Engineer: The target is a YqcC-like domain-containing protein from Pseudoalteromonas: MDHPVWQLLDELEHTLREAELWQAKPVPAQALLSVQPFCCDTLRFEQWLQFVFIVKMRALIQSGAALPANMAIAPMAEVSFAQHPDYQALHSVLQRLDSVVSESAPC

The starting binder is a nanobody, numbered sequentially rather than by an antibody scheme: EVQLLESGGGEVQPGGSLRLSCAASGFIFSNSWMSWYRQAPGKQREWVSTISHEGGTSYAESVKGRFTISRDNAKNTLYLQMSSLRAEDTAVYYCAKHNMFGLDSDDPDLFGVYWGQGTLVTVKP

Backbone model:
């Protein structure tokens, strides 16, 4: 897939795997459908990235649908991964995702 | 419906202090991730600080040590205590609620924030 955002999603998956934050075991299906402050009552931030964010973004790209224009997930990485040894890599890829999607939105 | 109403802005001399407040309604505040952003005249909106639902905080390097984000879940209120203010801190300050929607959502702000109206802080040169 040659979409610029798809390549960043691949980098995010790789970075999560290298950081030992990618889990092989699925989460319960009910955890993916939380409507109350959406998934923080059911998922950790890295689980939300793996099972909701990456999944949804890849599906949107594959269907040719518009990507969300208002993306602000890097600040949550500042808090969630502050003590993680791979923080810099995790934050960097998320910050680039926020920038690429938000910069293209007005156009 | 999400509502965020900022207050506490005004004019202040360099070195001064202000406390901004954000009254929140329309969502479960105690379970939400909240941030402050600011937008100076002619510049893009920039991140200032974030607080998690559990009280973890982070700050932009430009404000670290001078600004303190806090929350009062009993009052559904987010705060930003600003001290040692400088001319470059002049901006409209926005309260923001982070979205972390589930897989079944089609909200157009799926991975973004809901914005307040903003409150102006002016630090005189």
């Amino acid at each position: 897939m040659d979409h610029p955002v798809w390549q960043l999603l691949d980098e995010l998956e790789h970075t999560l795997r290298e950081a030992e934050l990618w889990q092989a075991k699925p989460v319960p299906a009910q955890a993916l459908l939380s409507v109350q402050p959406f998934c923080c009552d059911t998922l950790r931030f890295e689980q939300w990235l793996q099972f909701v964010f990456i999944v949804k973004m890849r599906a949107l790209i594959q269907s040719g649908a518009a990507l969300p224009a208002n993306m602000a997930i890097a600040p949550m990485a500042e808090v969630s991964f502050a003590q993680h040894p791979d923080y810099q890599a995790l934050h960097s890829v998320l910050q680039r995702l926020d920038s690429v999607v938000s910069e293209s939105a007005p156009c | 419906e999400v509502q965020l109403l900022e207050s506490g802005g005004g004019e202040v001399q360099p070195g001064g202090s202000l406390r901004l407040s954000c009254a929140a309604s329309g969502f479960i505040f105690s379970n939400s991730w909240m941030s402050w952003y600011r937008q100076a005249p002619g510049k893009q909106r920039e991140w200032v600080s974030t607080i998690s639902h559990e009280g973890g905080t982070s700050y932009a390097e430009s404000v670290k040590g001078r600004f303190t984000i806090s929350r009062d879940n009993a009052k559904n209120t987010l705060y930003l205590q600003m001290s040692s203010l400088r001319a470059e801190d002049t901006a409209v300050y926005y309260c923001a609620k982070h979205n972390m929607f589930g897989l079944d959502s089609d909200d157009p702000d799926l991975f973004g924030v809901y914005w307040g109206q903003g409150t102006l802080v002016t630090v005189k040169p």

How does it sit?

Analyst: All structures and binding effects here are computed and would need experimental confirmation. CDR3 makes most of the contacts, setting M100, L103 and F111 against largely hydrophobic target surface, while H98 hydrogen-bonds to the backbone of target A72. Binder W33, W47, T50 and S58 cover the target helix around M76 and V79.

Engineer: Binder M100 rests against target F38, F45, W48 and M76. Does M100→R leave binding intact?

Analyst: No, predicted binding is severely impaired, and no reliable pose emerges. Burying a charge among those nonpolar side chains is probably too costly.

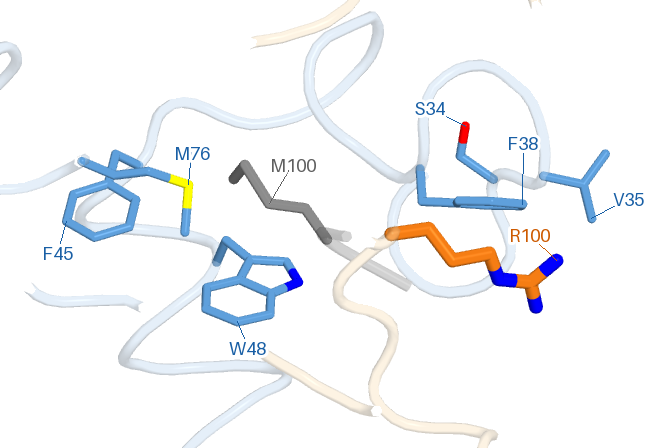
M100→R overlaid on the earlier pose, old side chain gray and new orange, with target F38, F45, W48 and M76 in blue. Dashes in these pictures mark polar contacts in a single prediction; the discussion ignores those that don't recur across predictions.

Engineer: Binder H98 bonds to target A72, D109 grazes target N70, and F111 nestles among target W48, F53 and M57. Do H98→V, D109→S and F111→L leave affinity intact?

Analyst: No, predicted affinity drops sharply, with no convincing placement. Valine cannot make histidine's side-chain hydrogen bond, and leucine fills less space than phenylalanine, but the swaps' effects cannot be separated.

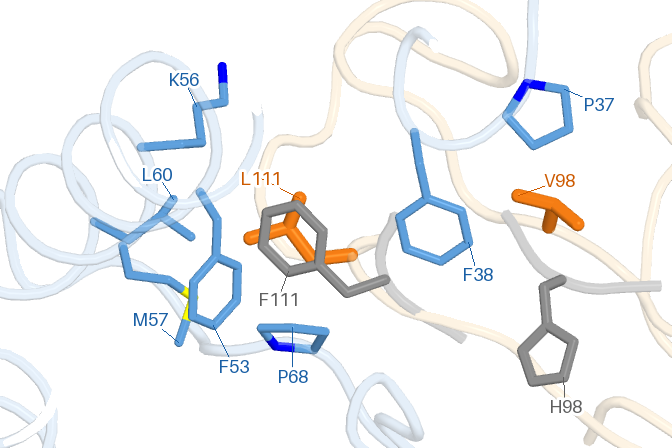
F111→L and H98→V, with target F38, F53, K56 and M57.

Engineer: Binder G102 brushes target L32, C39 and V52. Does G102→A leave binding unchanged?

Analyst: Yes, predicted binding is about the same. Alanine meets target L33, while binder F101 loses its backbone hydrogen bond to target W48, perhaps an even trade. Ties are not carried forward.

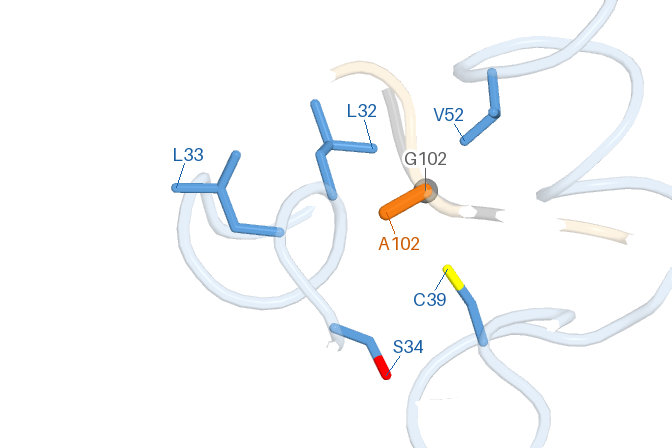
G102→A, with target L32, L33, C39 and V52.

Engineer: Binder G112 shares a backbone hydrogen bond with target N70. How would G112→S, together with G102→L, change engagement?

Analyst: It greatly weakens modelled engagement, leaving the pose uncertain. Replacing two glycines may crowd the loop or restrict its bending.

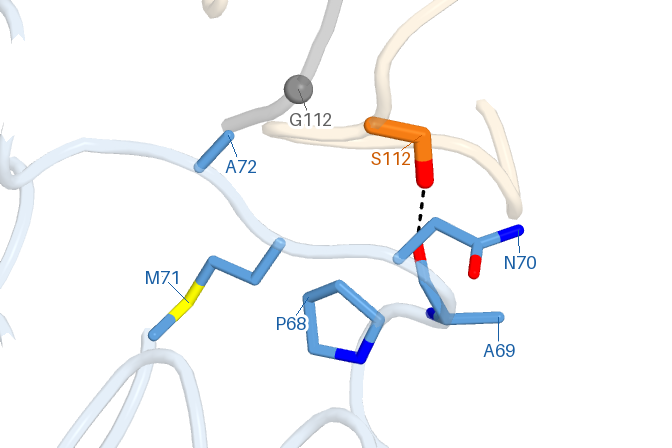
G112→S, with target A69, N70 and M71.

Engineer: Besides its hydrogen bond, binder H98 touches target P75 and M76. Does H98→W leave binding intact?

Analyst: No, it badly impairs predicted binding, and the mutant has no dependable pose. Tryptophan is probably too large to reproduce histidine's fit.

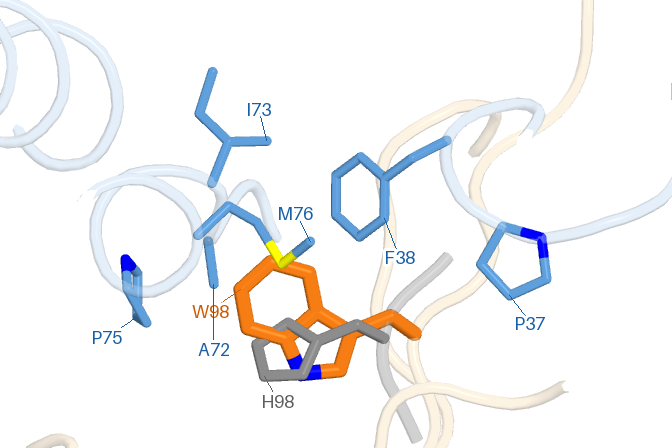
H98→W, with target A72, P75 and M76.

Engineer: Binder L103 lies against target L32, V52, V55 and K56, bonding backbone to backbone with that L32. Does L103→Y leave affinity intact?

Analyst: Yes, computed affinity holds. Tyrosine keeps only target V55, and the binder also loses F101's bond to target W48 and D104's contact with target L33. The contacts don't explain the tie.

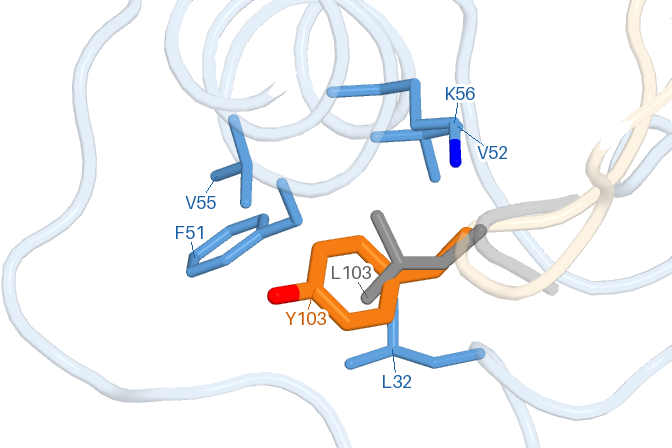
L103→Y, with target L32, V52, V55 and K56.

Engineer: Back in the target's aromatic cluster, does binder M100→I leave binding unchanged?

Analyst: Yes, essentially unchanged in the prediction. Isoleucine touches target P37, F38, W48 and M76 and bonds to that F38 through the backbone. Binder N31 gains a hydrogen bond to target Q36, while V113 loses one to target N70. Another hydrophobic side chain apparently serves.

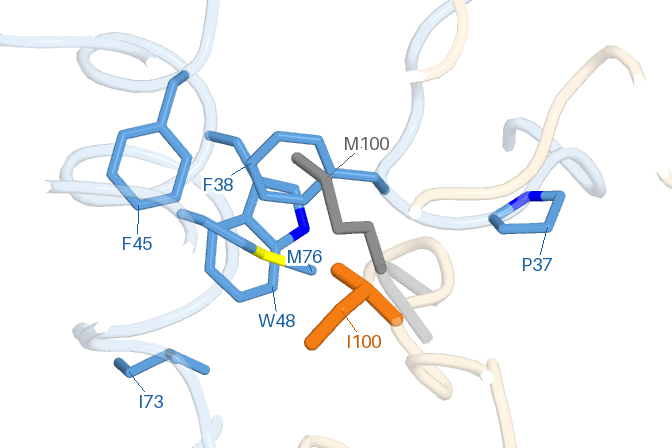
M100→I, with target P37, F38, W48 and M76.

Engineer: Binder S32 has no lasting contact, and P108 skims target P68 and A69. How would S32→G with P108→N change engagement?

Analyst: Predicted engagement is far weaker, with no clear placement. Little direct contact is at stake, so adding glycine and removing proline may instead loosen the loops.

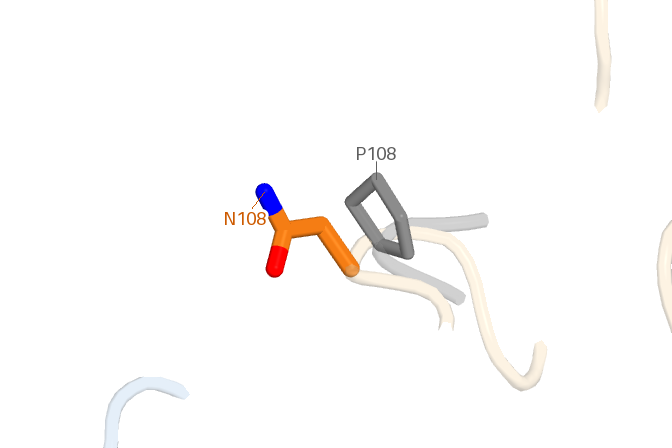
P108→N, with no target residue near enough to draw.

Engineer: Does M100→S, at the binder position facing target F45 and W48, leave binding intact?

Analyst: No, expected binding suffers greatly, and the pose is unresolved. Small, polar serine probably leaves empty the hydrophobic space that methionine or isoleucine fills.

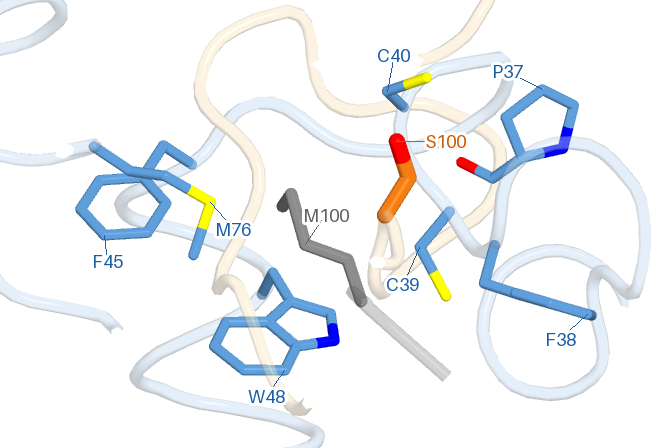
M100→S overlaid on the earlier pose, with target F38, F45, W48 and M76.

Engineer: Binder S52 just reaches target V79. Does S52→W combined with M100→S leave affinity intact?

Analyst: No, predicted affinity falls steeply, again without a trustworthy pose. M100→S does that alone, so this shows only that tryptophan fails to compensate.

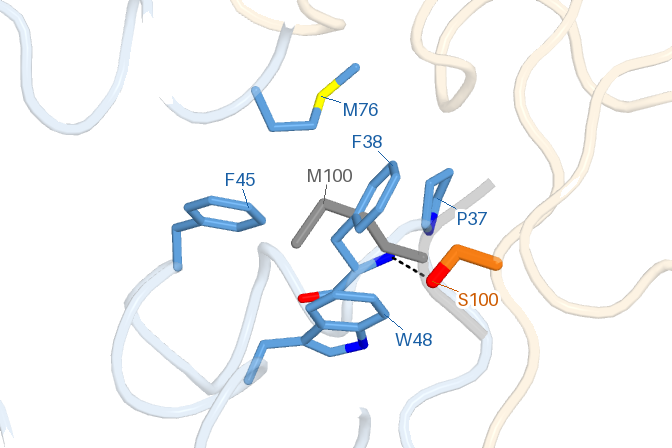
M100→S in the double mutant, with target F38, F45, W48 and M76.

Engineer: Binder S58 touches target E78 and V79, and G112 bonds to target N70. Do S58→A and G112→K leave binding unchanged?

Analyst: Yes, computed binding is about level. Alanine keeps serine's contacts, and lysine only grazes target A69 and N70. Binder residues 111 to 113 lose their backbone hydrogen bonds, though V113 now leans on target A72. Glycine at 112 seems dispensable, at least in this pairing.

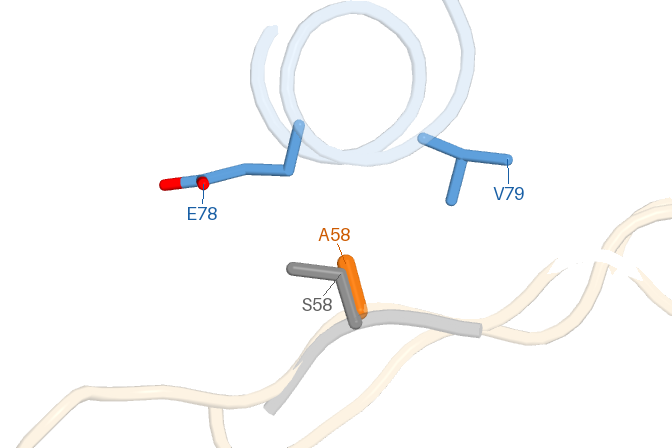
S58→A, with target E78 and V79.

Engineer: Binder V113's backbone also bonds to target N70. How would V113→M with S58→W change engagement?

Analyst: It weakens predicted engagement drastically, and no pose is credible. Tryptophan may crowd the target helix, though methionine could also contribute. The start remains the best design so far.

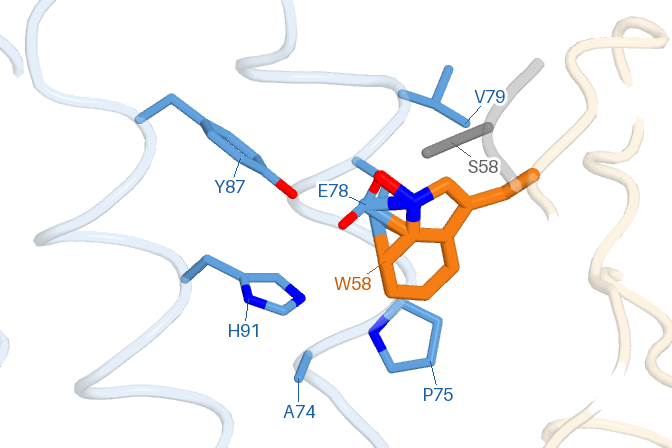
S58→W, with target P75, E78 and V79.

Engineer: Binder S58 sits by target E78, and G102 and L103 by target L32. Do S58→N, G102→D and L103→Y leave binding intact?

Analyst: Yes, and predicted binding improves, making this the best design so far. Asparagine adds a hydrogen bond to target E78's backbone, aspartate has no steady partner, and tyrosine meets target L33. Binder M100 and P108 gain backbone bonds while F101 and S105 lose theirs. Asparagine's longer polar reach is a plausible cause, but it is not isolated.

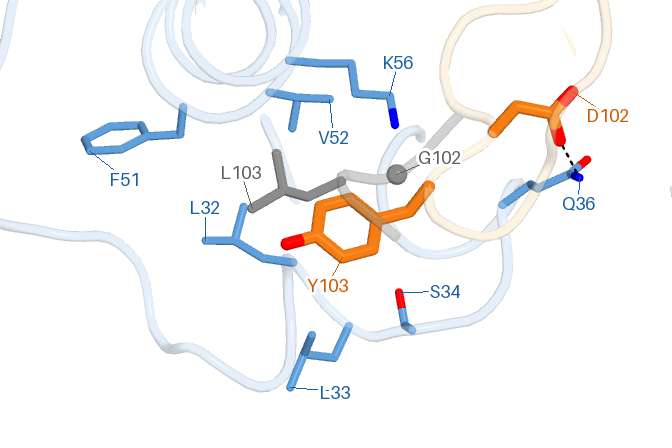
L103→Y and G102→D, with target L32, L33, S34 and V52.

Engineer: In that mutant, binder F101 rests on target C39 and V52. Does F101→G leave affinity where it is?

Analyst: No, predicted affinity actually increases, so the swap is kept. Glycine makes no steady contact, so its contacts don't explain the gain. Removing the ring may let the loop settle with less strain.

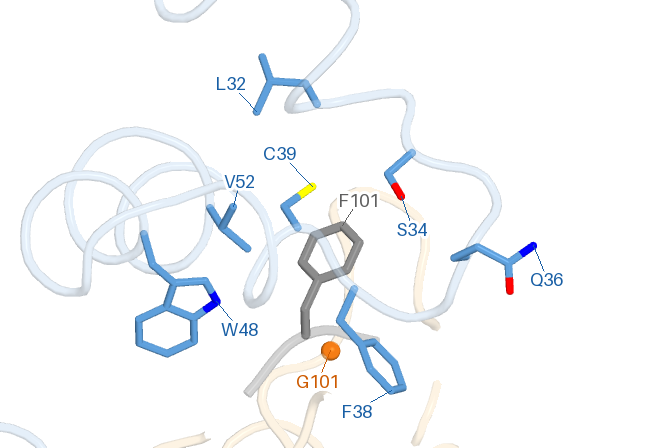
F101→G, with target F38, C39, W48 and V52.

Engineer: Binder N31 now touches target D41, and Y103 brushes target K56. Do N31→F and Y103→L leave binding unchanged?

Analyst: Yes, modelled binding is much the same, so neither is kept. Phenylalanine meets target P37, leucine regains target V55 and the backbone bond with target L32, and binder D104 bonds to target S34. The swaps may offset each other.

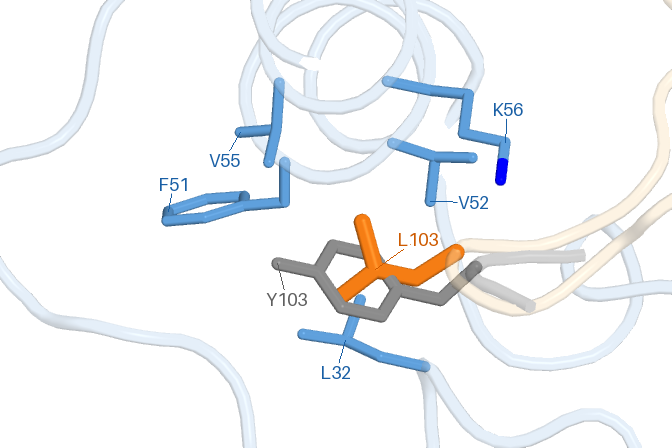
Y103→L, with target L32, V52, V55 and K56.

Engineer: With binder N31 still against target D41 and G101 free of steady contacts, how would N31→G and G101→T change engagement?

Analyst: They weaken predicted engagement. The binder takes a different pose, with G31 lacking a steady partner and T101 grazing target P68. Branched threonine may restrict the loop, but either swap could be responsible.

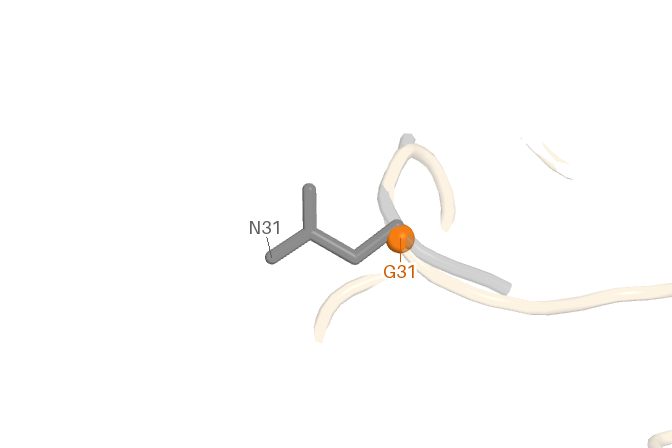
N31→G, with the earlier binder overlaid on the mutant's pose and no target residue near enough to draw.

Engineer: Binder D102 has no regular partner, and Y103 still skims target K56. Do D102→G and Y103→L leave binding intact?

Analyst: Yes, and they improve computed binding, giving a new best design so far. Glycine lies lightly along target L32 to S34. Leucine contacts target L32, V52, V55 and K56, with backbone bonds to the first and last. Binder H53 and D104 bond to the backbones of target D41 and S34, respectively. Since Y103→L only ties when paired with N31→F, glycine may help leucine seat, though neither swap is isolated here.

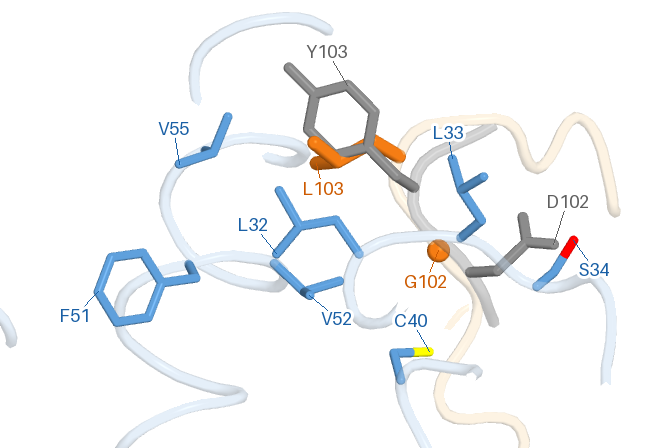
Y103→L and D102→G, with target L32, L33, V52 and V55.

Engineer: Binder H98 retains its bond to target A72, while G112 now only brushes target N70 to A72. Do H98→R and G112→T leave affinity intact?

Analyst: No, predicted affinity plunges, with no reliable placement. Long, charged arginine may not fit histidine's site, although threonine could share the blame.

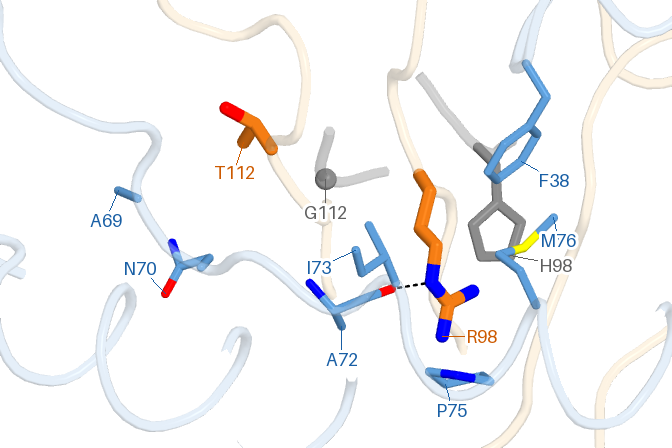
H98→R and G112→T, with target N70, A72, P75 and M76.

Engineer: Binder L103 occupies the patch around target L32 and V55, and L110 touches target K56. Do L103→I and L110→I leave binding unchanged?

Analyst: No, expected binding goes far down. The pose shifts, neither isoleucine holds a steady contact, and binder H53 loses its bond to target D41. Branching next to the backbone may distort the loop at either position.

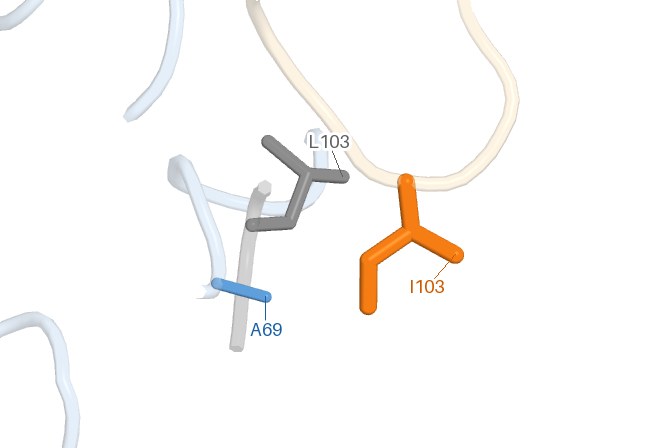
L103→I, with the earlier binder overlaid on the mutant's pose and target A69 drawn.

Engineer: Which design ranks highest overall?

Analyst: The one carrying S58→N and F101→G, with G102 and L103 restored. Its modelled interface is confident, and its predicted binding is far better than the start's: EVQLLESGGGEVQPGGSLRLSCAASGFIFSNSWMSWYRQAPGKQREWVSTISHEGGTNYAESVKGRFTISRDNAKNTLYLQMSSLRAEDTAVYYCAKHNMGGLDSDDPDLFGVYWGQGTLVTVKP

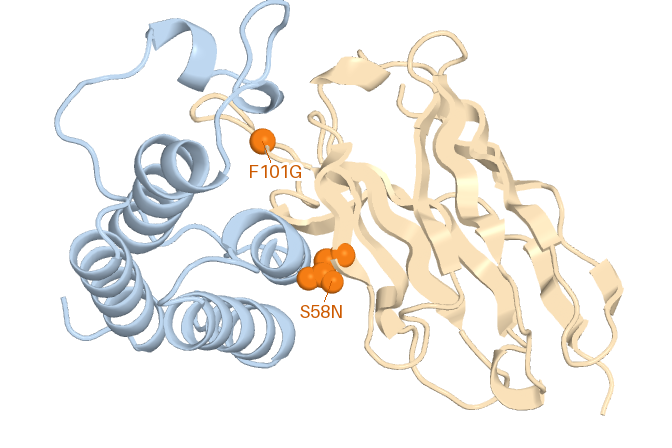
The final complex, target pale blue and binder pale orange, with side chains that differ from the start as orange spheres.

Engineer: What does this target want from a binder?

Analyst: The predictions favor hydrophobic anchors on CDR3: methionine or isoleucine at 100 against target W48 and M76, phenylalanine at 111 against target F53 and M57, and leucine at 103 against target L32 and V55, although tyrosine is tolerated there. Binder W33 and W47 cover the neighboring helix.

Around these anchors, they favor polar side chains that reach the target's backbone: binder H98 to target A72, N58 to target E78, H53 to target D41 and D104 to target S34. Glycines at binder 101 and 102 appear to help the loop settle.

They disfavor arginine or serine at binder 100 and replacing H98. With less certainty, because the swaps come in pairs, they also argue against tryptophan at 58, losing P108, and isoleucine at 103 or 110.